# Side-chain replacements in a nanobody against glucosamine-6-phosphate deaminase

The target is glucosamine-6-phosphate deaminase from Enterococcus faecalis.

Target sequence: MQIIRVANAEEGGKKAFELIKEGMNNGAKVLGLATGSTPETLYKEMTASDVDFTEMTSVNLDEYVGLGGEDEQSYRYFMNKHLFDKKPFKETFVPNGKAEDLDAASAEYEKIIDAHPVDIQILGIGQNGHIGFNEPGTPLDSLTHVVELTESTINANKRYFDKVEDVPTRAVSMGIGSIMKGKKMILMAYGEAKAEAIKGMIDGPVTTDMPASALQNHQDVVVIIDDAAASKL

Starting nanobody, numbered sequentially: EVQLVESGGGLVQPGGSLRLSCAASGFTFSDYTMSWVRQAPGKGLEWIGRISVNDIIYYNPSLKSLVTISRDNSKNTLYLQMNSLRAEDTATYYCARNSGDYPLGFDIWGQGTTVTVSS

Every structure and effect here comes from comparing computed models of the complex, not from measurement.

## Positions across the three CDRs

The I56N variant, altered in CDR2, is predicted to perform as poorly as the parent sequence, here the starting nanobody. Neither settles into a reliable position on the target, so there are no contacts to compare.

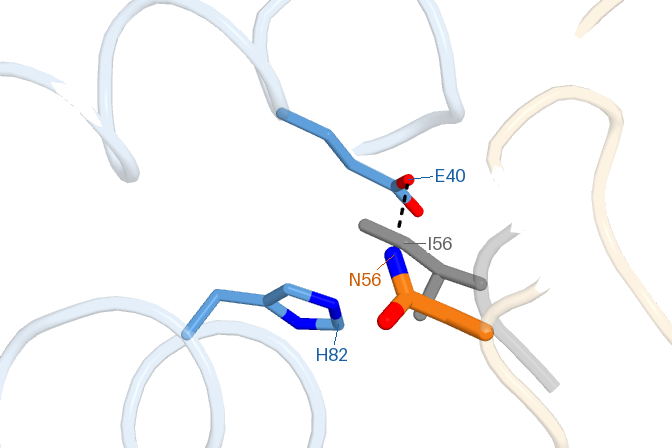
I56N near target Glu40 and His82, with the old side chain gray, the new one orange and target residues blue. Throughout, dashed lines are the polar contacts of just the one model drawn; the text goes by what most predictions agree on, which may be fewer bonds.

The sequence containing R50H and Y59H, both in CDR2, is expected to bind just as weakly as the parent. Its placement remains uncertain, and both histidines are dropped.

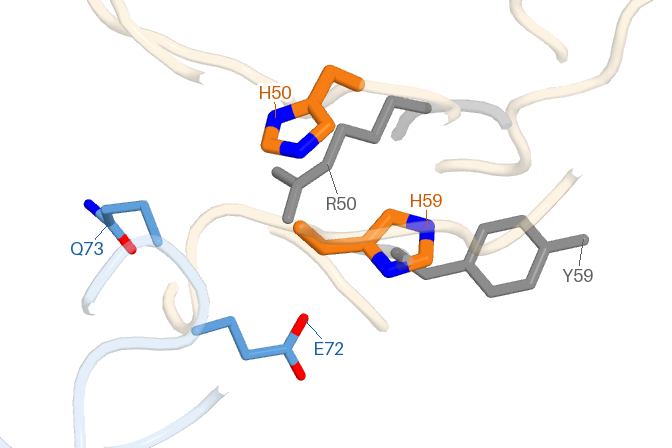
R50H and Y59H with target Glu72 and Gln73.

The binder with Y102L in CDR3 matches the parent's poor predicted binding. With either the ring or the aliphatic side chain, no dependable complex emerges, so Tyr102 stays.

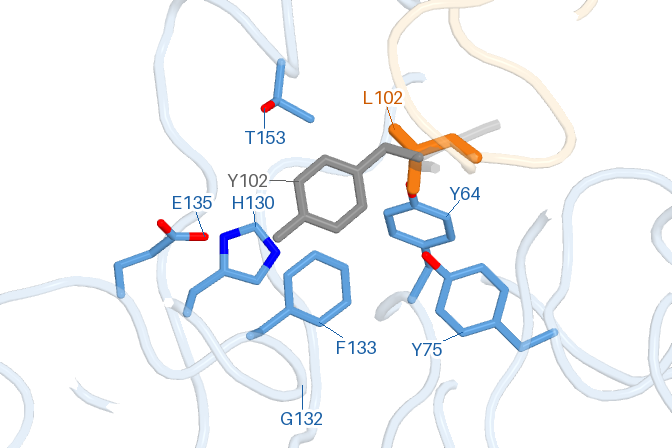
Y102L among target residues including Tyr64, His130 and Glu135.

Adding Y32S in CDR1 and Y102F in CDR3 should make binding no different. The docking is still unresolved, and the parent is unchanged. A tie between such poor candidates says little about whether these positions matter in a formed interface.

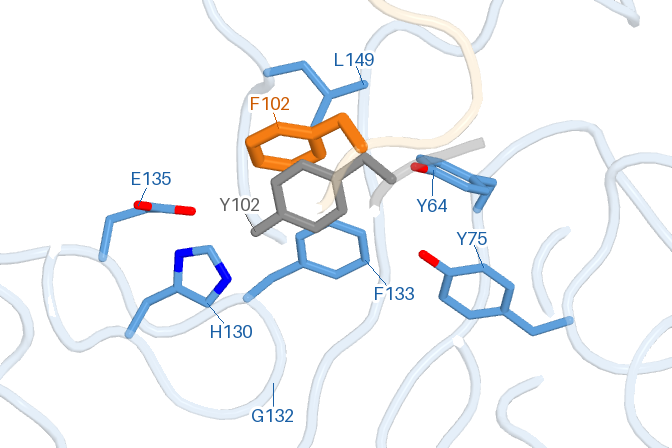
Y102F with target His130, Phe133 and Glu135.

## CDR2 and the target's helices

Once N54V is made in CDR2, the binder is predicted to grip the target far more tightly than the parent does. The Asn54 binder has no credible placement, whereas Val54 rests against a helix at target Glu40, Thr41 and Lys44. Even charged residues offer nonpolar carbon along their stems, which plausibly suits a compact, branched side chain. This candidate becomes the parent sequence.

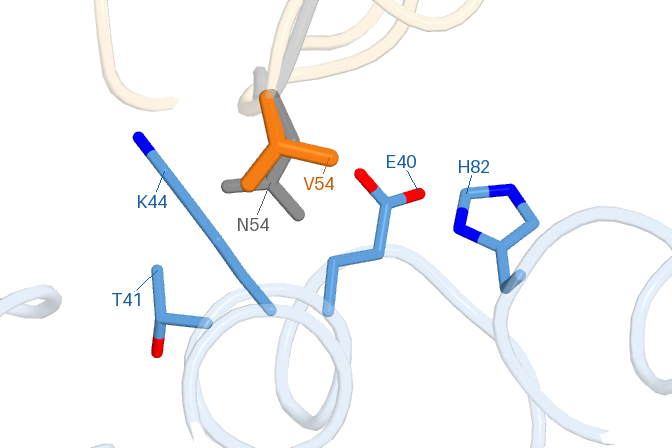
N54V beside target Glu40, Thr41 and Lys44, with the old binder superimposed on the new pose.

For I57T and Y58F together, also in CDR2, the predicted effect on binding is favorable. Binder position 57 hydrogen-bonds to target Lys81 through its backbone with either side chain. Phe58 gives up tyrosine's hydrogen bond to target His82, but its packing spreads from Tyr77 and Lys81 to include Glu72, Phe78 and His82. Elsewhere, binder Tyr102 gains contact with target Glu135, while binder Trp47 leaves target Phe161.

A ring without a hydroxyl may sit better in this aromatic patch, though the two replacements cannot be credited separately. Both are carried forward.

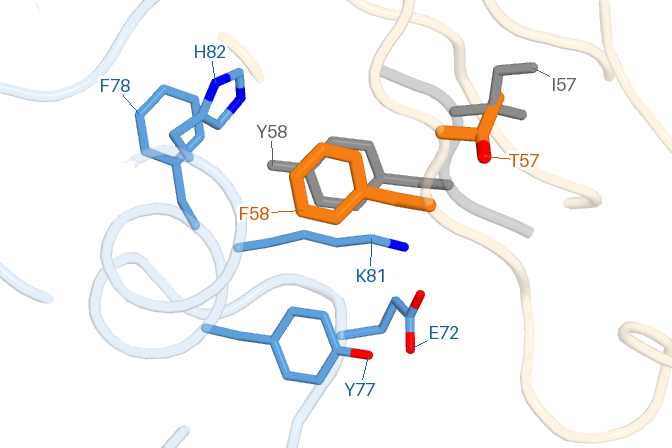
I57T and Y58F with target Glu72, Tyr77, Phe78, Lys81 and His82.

## CDR3 and CDR2 at neighboring loops and helices

Against the target, the D101G variant is predicted to perform far worse than the parent. Asp101 in CDR3 forms a salt bridge with target Lys194, hydrogen-bonds to the Gln127 backbone and lies against Gly126, Gln127 and His130. Glycine removes the side chain and adds flexibility, and the model can no longer place the binder reliably. That suggests Asp101 is an anchor, and it stays.

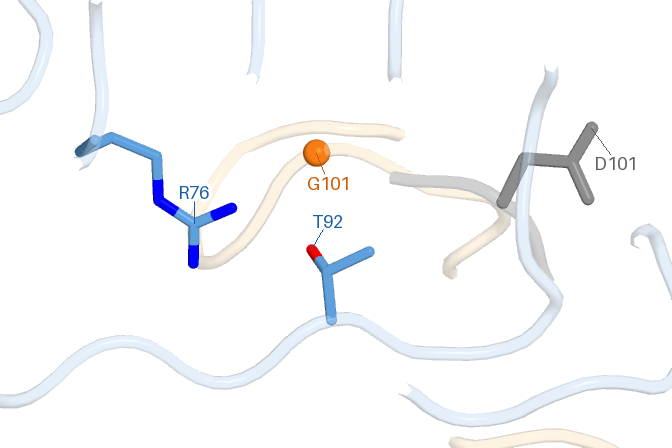
D101G with target Arg76 and Thr92, the old binder overlaid on the new pose.

The sequence containing I56H is modelled as binding about as tightly as the parent. Both CDR2 side chains touch target Lys81 and His82, and histidine adds a hydrogen bond to the latter. Other contacts come and go: binder Trp47 gains a backbone hydrogen bond to target Asp166, while binder Val54 and Phe58 lose packing with target Thr41 and His82, respectively. The changes may cancel out, and the parent keeps Ile56.

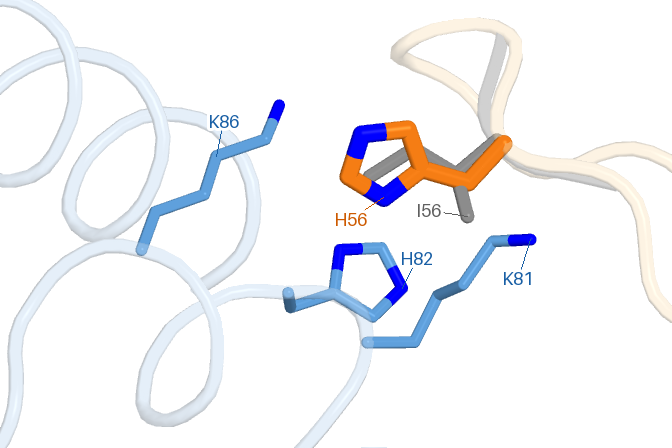
I56H with target Lys81, His82 and Lys86.

The binder with D101Y and P103Y in CDR3 is predicted to underperform the parent by a wide margin. Tyr101 spreads over target residues including Ile125, His130 and Ile131 and bonds to the Gly132 backbone, but forfeits the Lys194 salt bridge and the Gln127 bond. Binder Tyr103 keeps proline's contact with target Tyr75, adding Phe78 and a backbone hydrogen bond to Tyr160.

The whole binder also shifts, separating its Val37 and Leu45 from target Phe161 and Tyr160, and bringing its Glu46 near the similarly charged target Asp162. Losing the aspartate is a likely cause, given D101G, but this pair alone cannot assign blame. Neither replacement is kept.

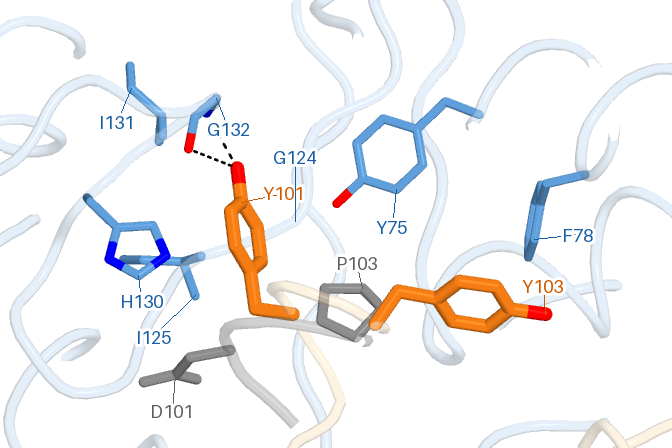
D101Y and P103Y with target Tyr75, Phe78, Ile125, His130 and Gly132.

Adding V54T to the binder should leave binding about the same. Threonine preserves the CDR2 packing against target Glu40, Thr41 and Lys44 and adds hydrogen bonds to Glu40, with no evident net benefit. It shares valine's beta-branched shape, which asparagine lacks, so shape seems more important here than polarity. Val54 remains.

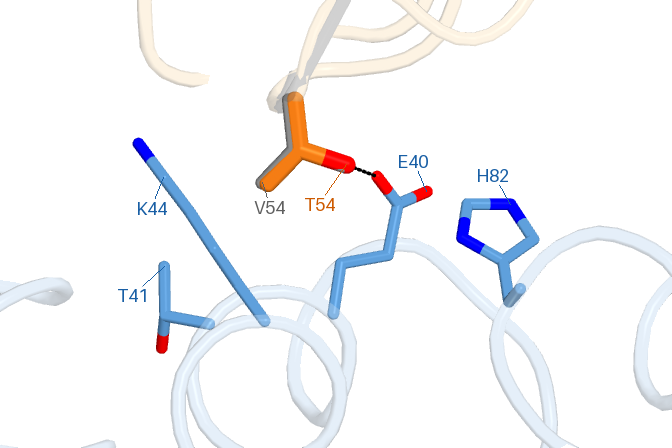
V54T next to target Glu40, Thr41, Lys44 and His82.

Once G100D is made in CDR3, the binder is expected to hold the target slightly more tightly than the parent does. Gly100 only grazes target Lys194, while aspartate forms a salt bridge with it and a hydrogen bond with target Ser37. A second carboxylate near this lysine probably supplies the small gain, and Asp100 joins the parent sequence.

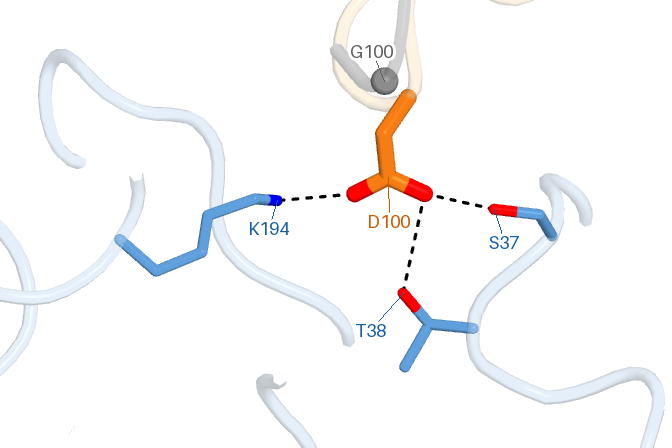
G100D with target Ser37, Thr38 and Lys194.

## Target Glu40 and the aromatic surface facing CDR3

For S52V in CDR2 combined with Y102F in CDR3, the computed verdict on binding is strongly unfavorable. Val52 still touches target Glu40 but cannot make serine's hydrogen bond. Binder Phe102 loses tyrosine's bonds to target His130 and Glu135, and now lies against Tyr64, Ile154 and Val167. The backbone pairing of binder Leu45 with target Tyr160 also disappears.

Each replacement removes a hydroxyl that has a polar partner, so either or both could be responsible. The pair is discarded.

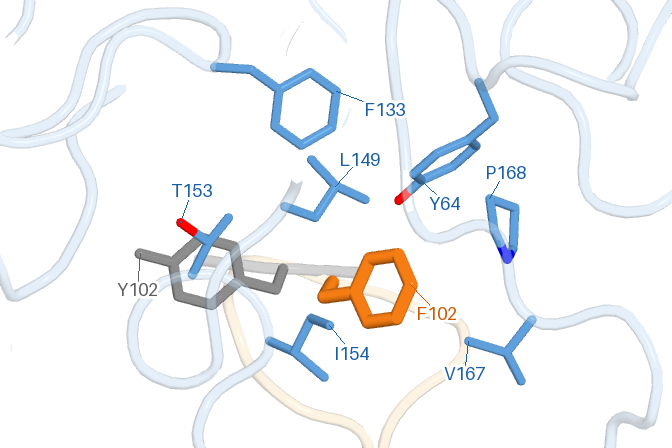
Y102F among target Tyr64, Phe133, Ile154 and Val167.

The P103F variant is predicted to perform slightly better than the parent. Proline at this CDR3 position only brushes target Gly36, Tyr64 and Tyr75, whereas phenylalanine settles against Gly36, Tyr75 and Phe78, apparently filling spare room. Target Ser37 now hydrogen-bonds to binder Thr33 instead of Asp100 and loses contact with binder Val53. Phe103 is kept, and it suggests that a ring here was not itself the main problem in the double-tyrosine candidate.

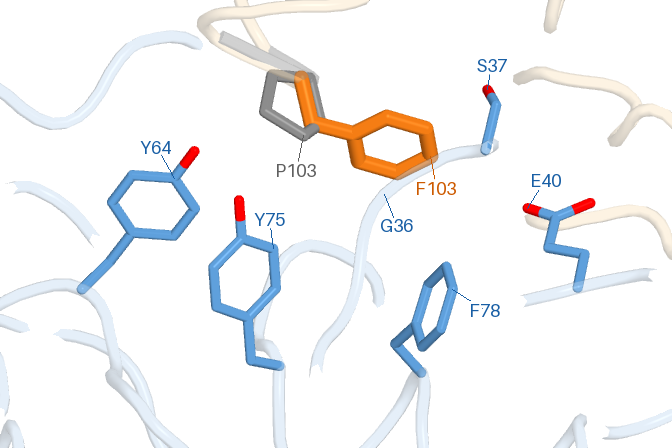
P103F with target Gly36, Tyr64, Tyr75 and Phe78.

The sequence containing V53S in CDR2 is predicted to bind far more loosely than the parent. Serine retains the backbone hydrogen bond to target Glu40 but trades valine's packing there for another hydrogen bond. The binder moves, breaking the bonds from its Thr33, Gly44 and Leu45 to target Ser37, Asp162 and Tyr160, respectively, and placing its Asp31 near the negative charge of target Asp226. Valine's bulk may help set the binder's orientation, and Val53 stays.

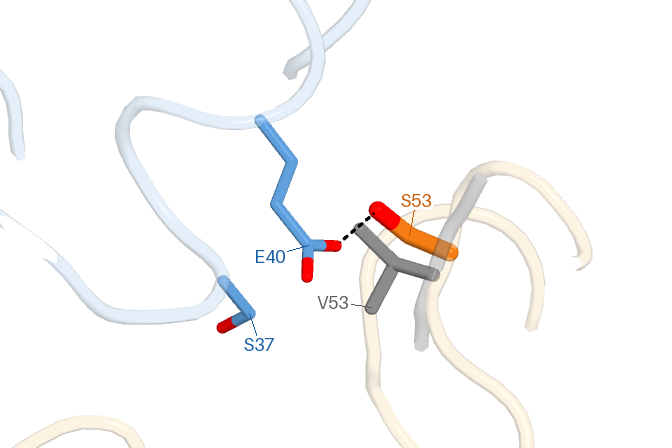
V53S with target Ser37 and Glu40.

## The whole interface

The best candidate carries N54V, I57T, Y58F, G100D and P103F. Its interface is modelled with confidence, and its predicted binding is far better than the starting nanobody's.

Final sequence: EVQLVESGGGLVQPGGSLRLSCAASGFTFSDYTMSWVRQAPGKGLEWIGRISVVDITFYNPSLKSLVTISRDNSKNTLYLQMNSLRAEDTATYYCARNSDDYFLGFDIWGQGTTVTVSS

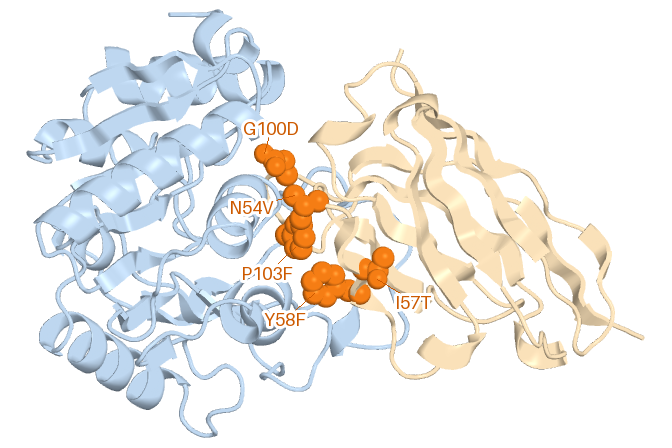
The final complex, with the target pale blue, the binder pale orange and side chains that differ from the start as orange spheres.

In CDR2, the predictions favor valine at 53 and a beta-branched valine or threonine at 54, facing the helix around target Glu40. They also favor binder Phe58, tested only alongside Thr57, against target Tyr77, Phe78 and His82. Binder position 56 accepts isoleucine or histidine.

In CDR3, they favor Asp101 strongly and Asp100 modestly, both paired with target Lys194, and slightly prefer a phenylalanine at 103 against target Tyr75 and Phe78. The hydroxyls of binder Ser52 and Tyr102 are best retained, although their separate contributions are unresolved. The framework contributes too, with Val37, Gly44 and Leu45 meeting the target loop from Tyr160 to Asp162.

The predictions argue against removing the binder's Asp101, stripping both hydroxyls, or using serine at 53 or asparagine at 54. An extra hydrogen bond is no guarantee of improvement, especially when it costs packing that appears to hold the binder in place.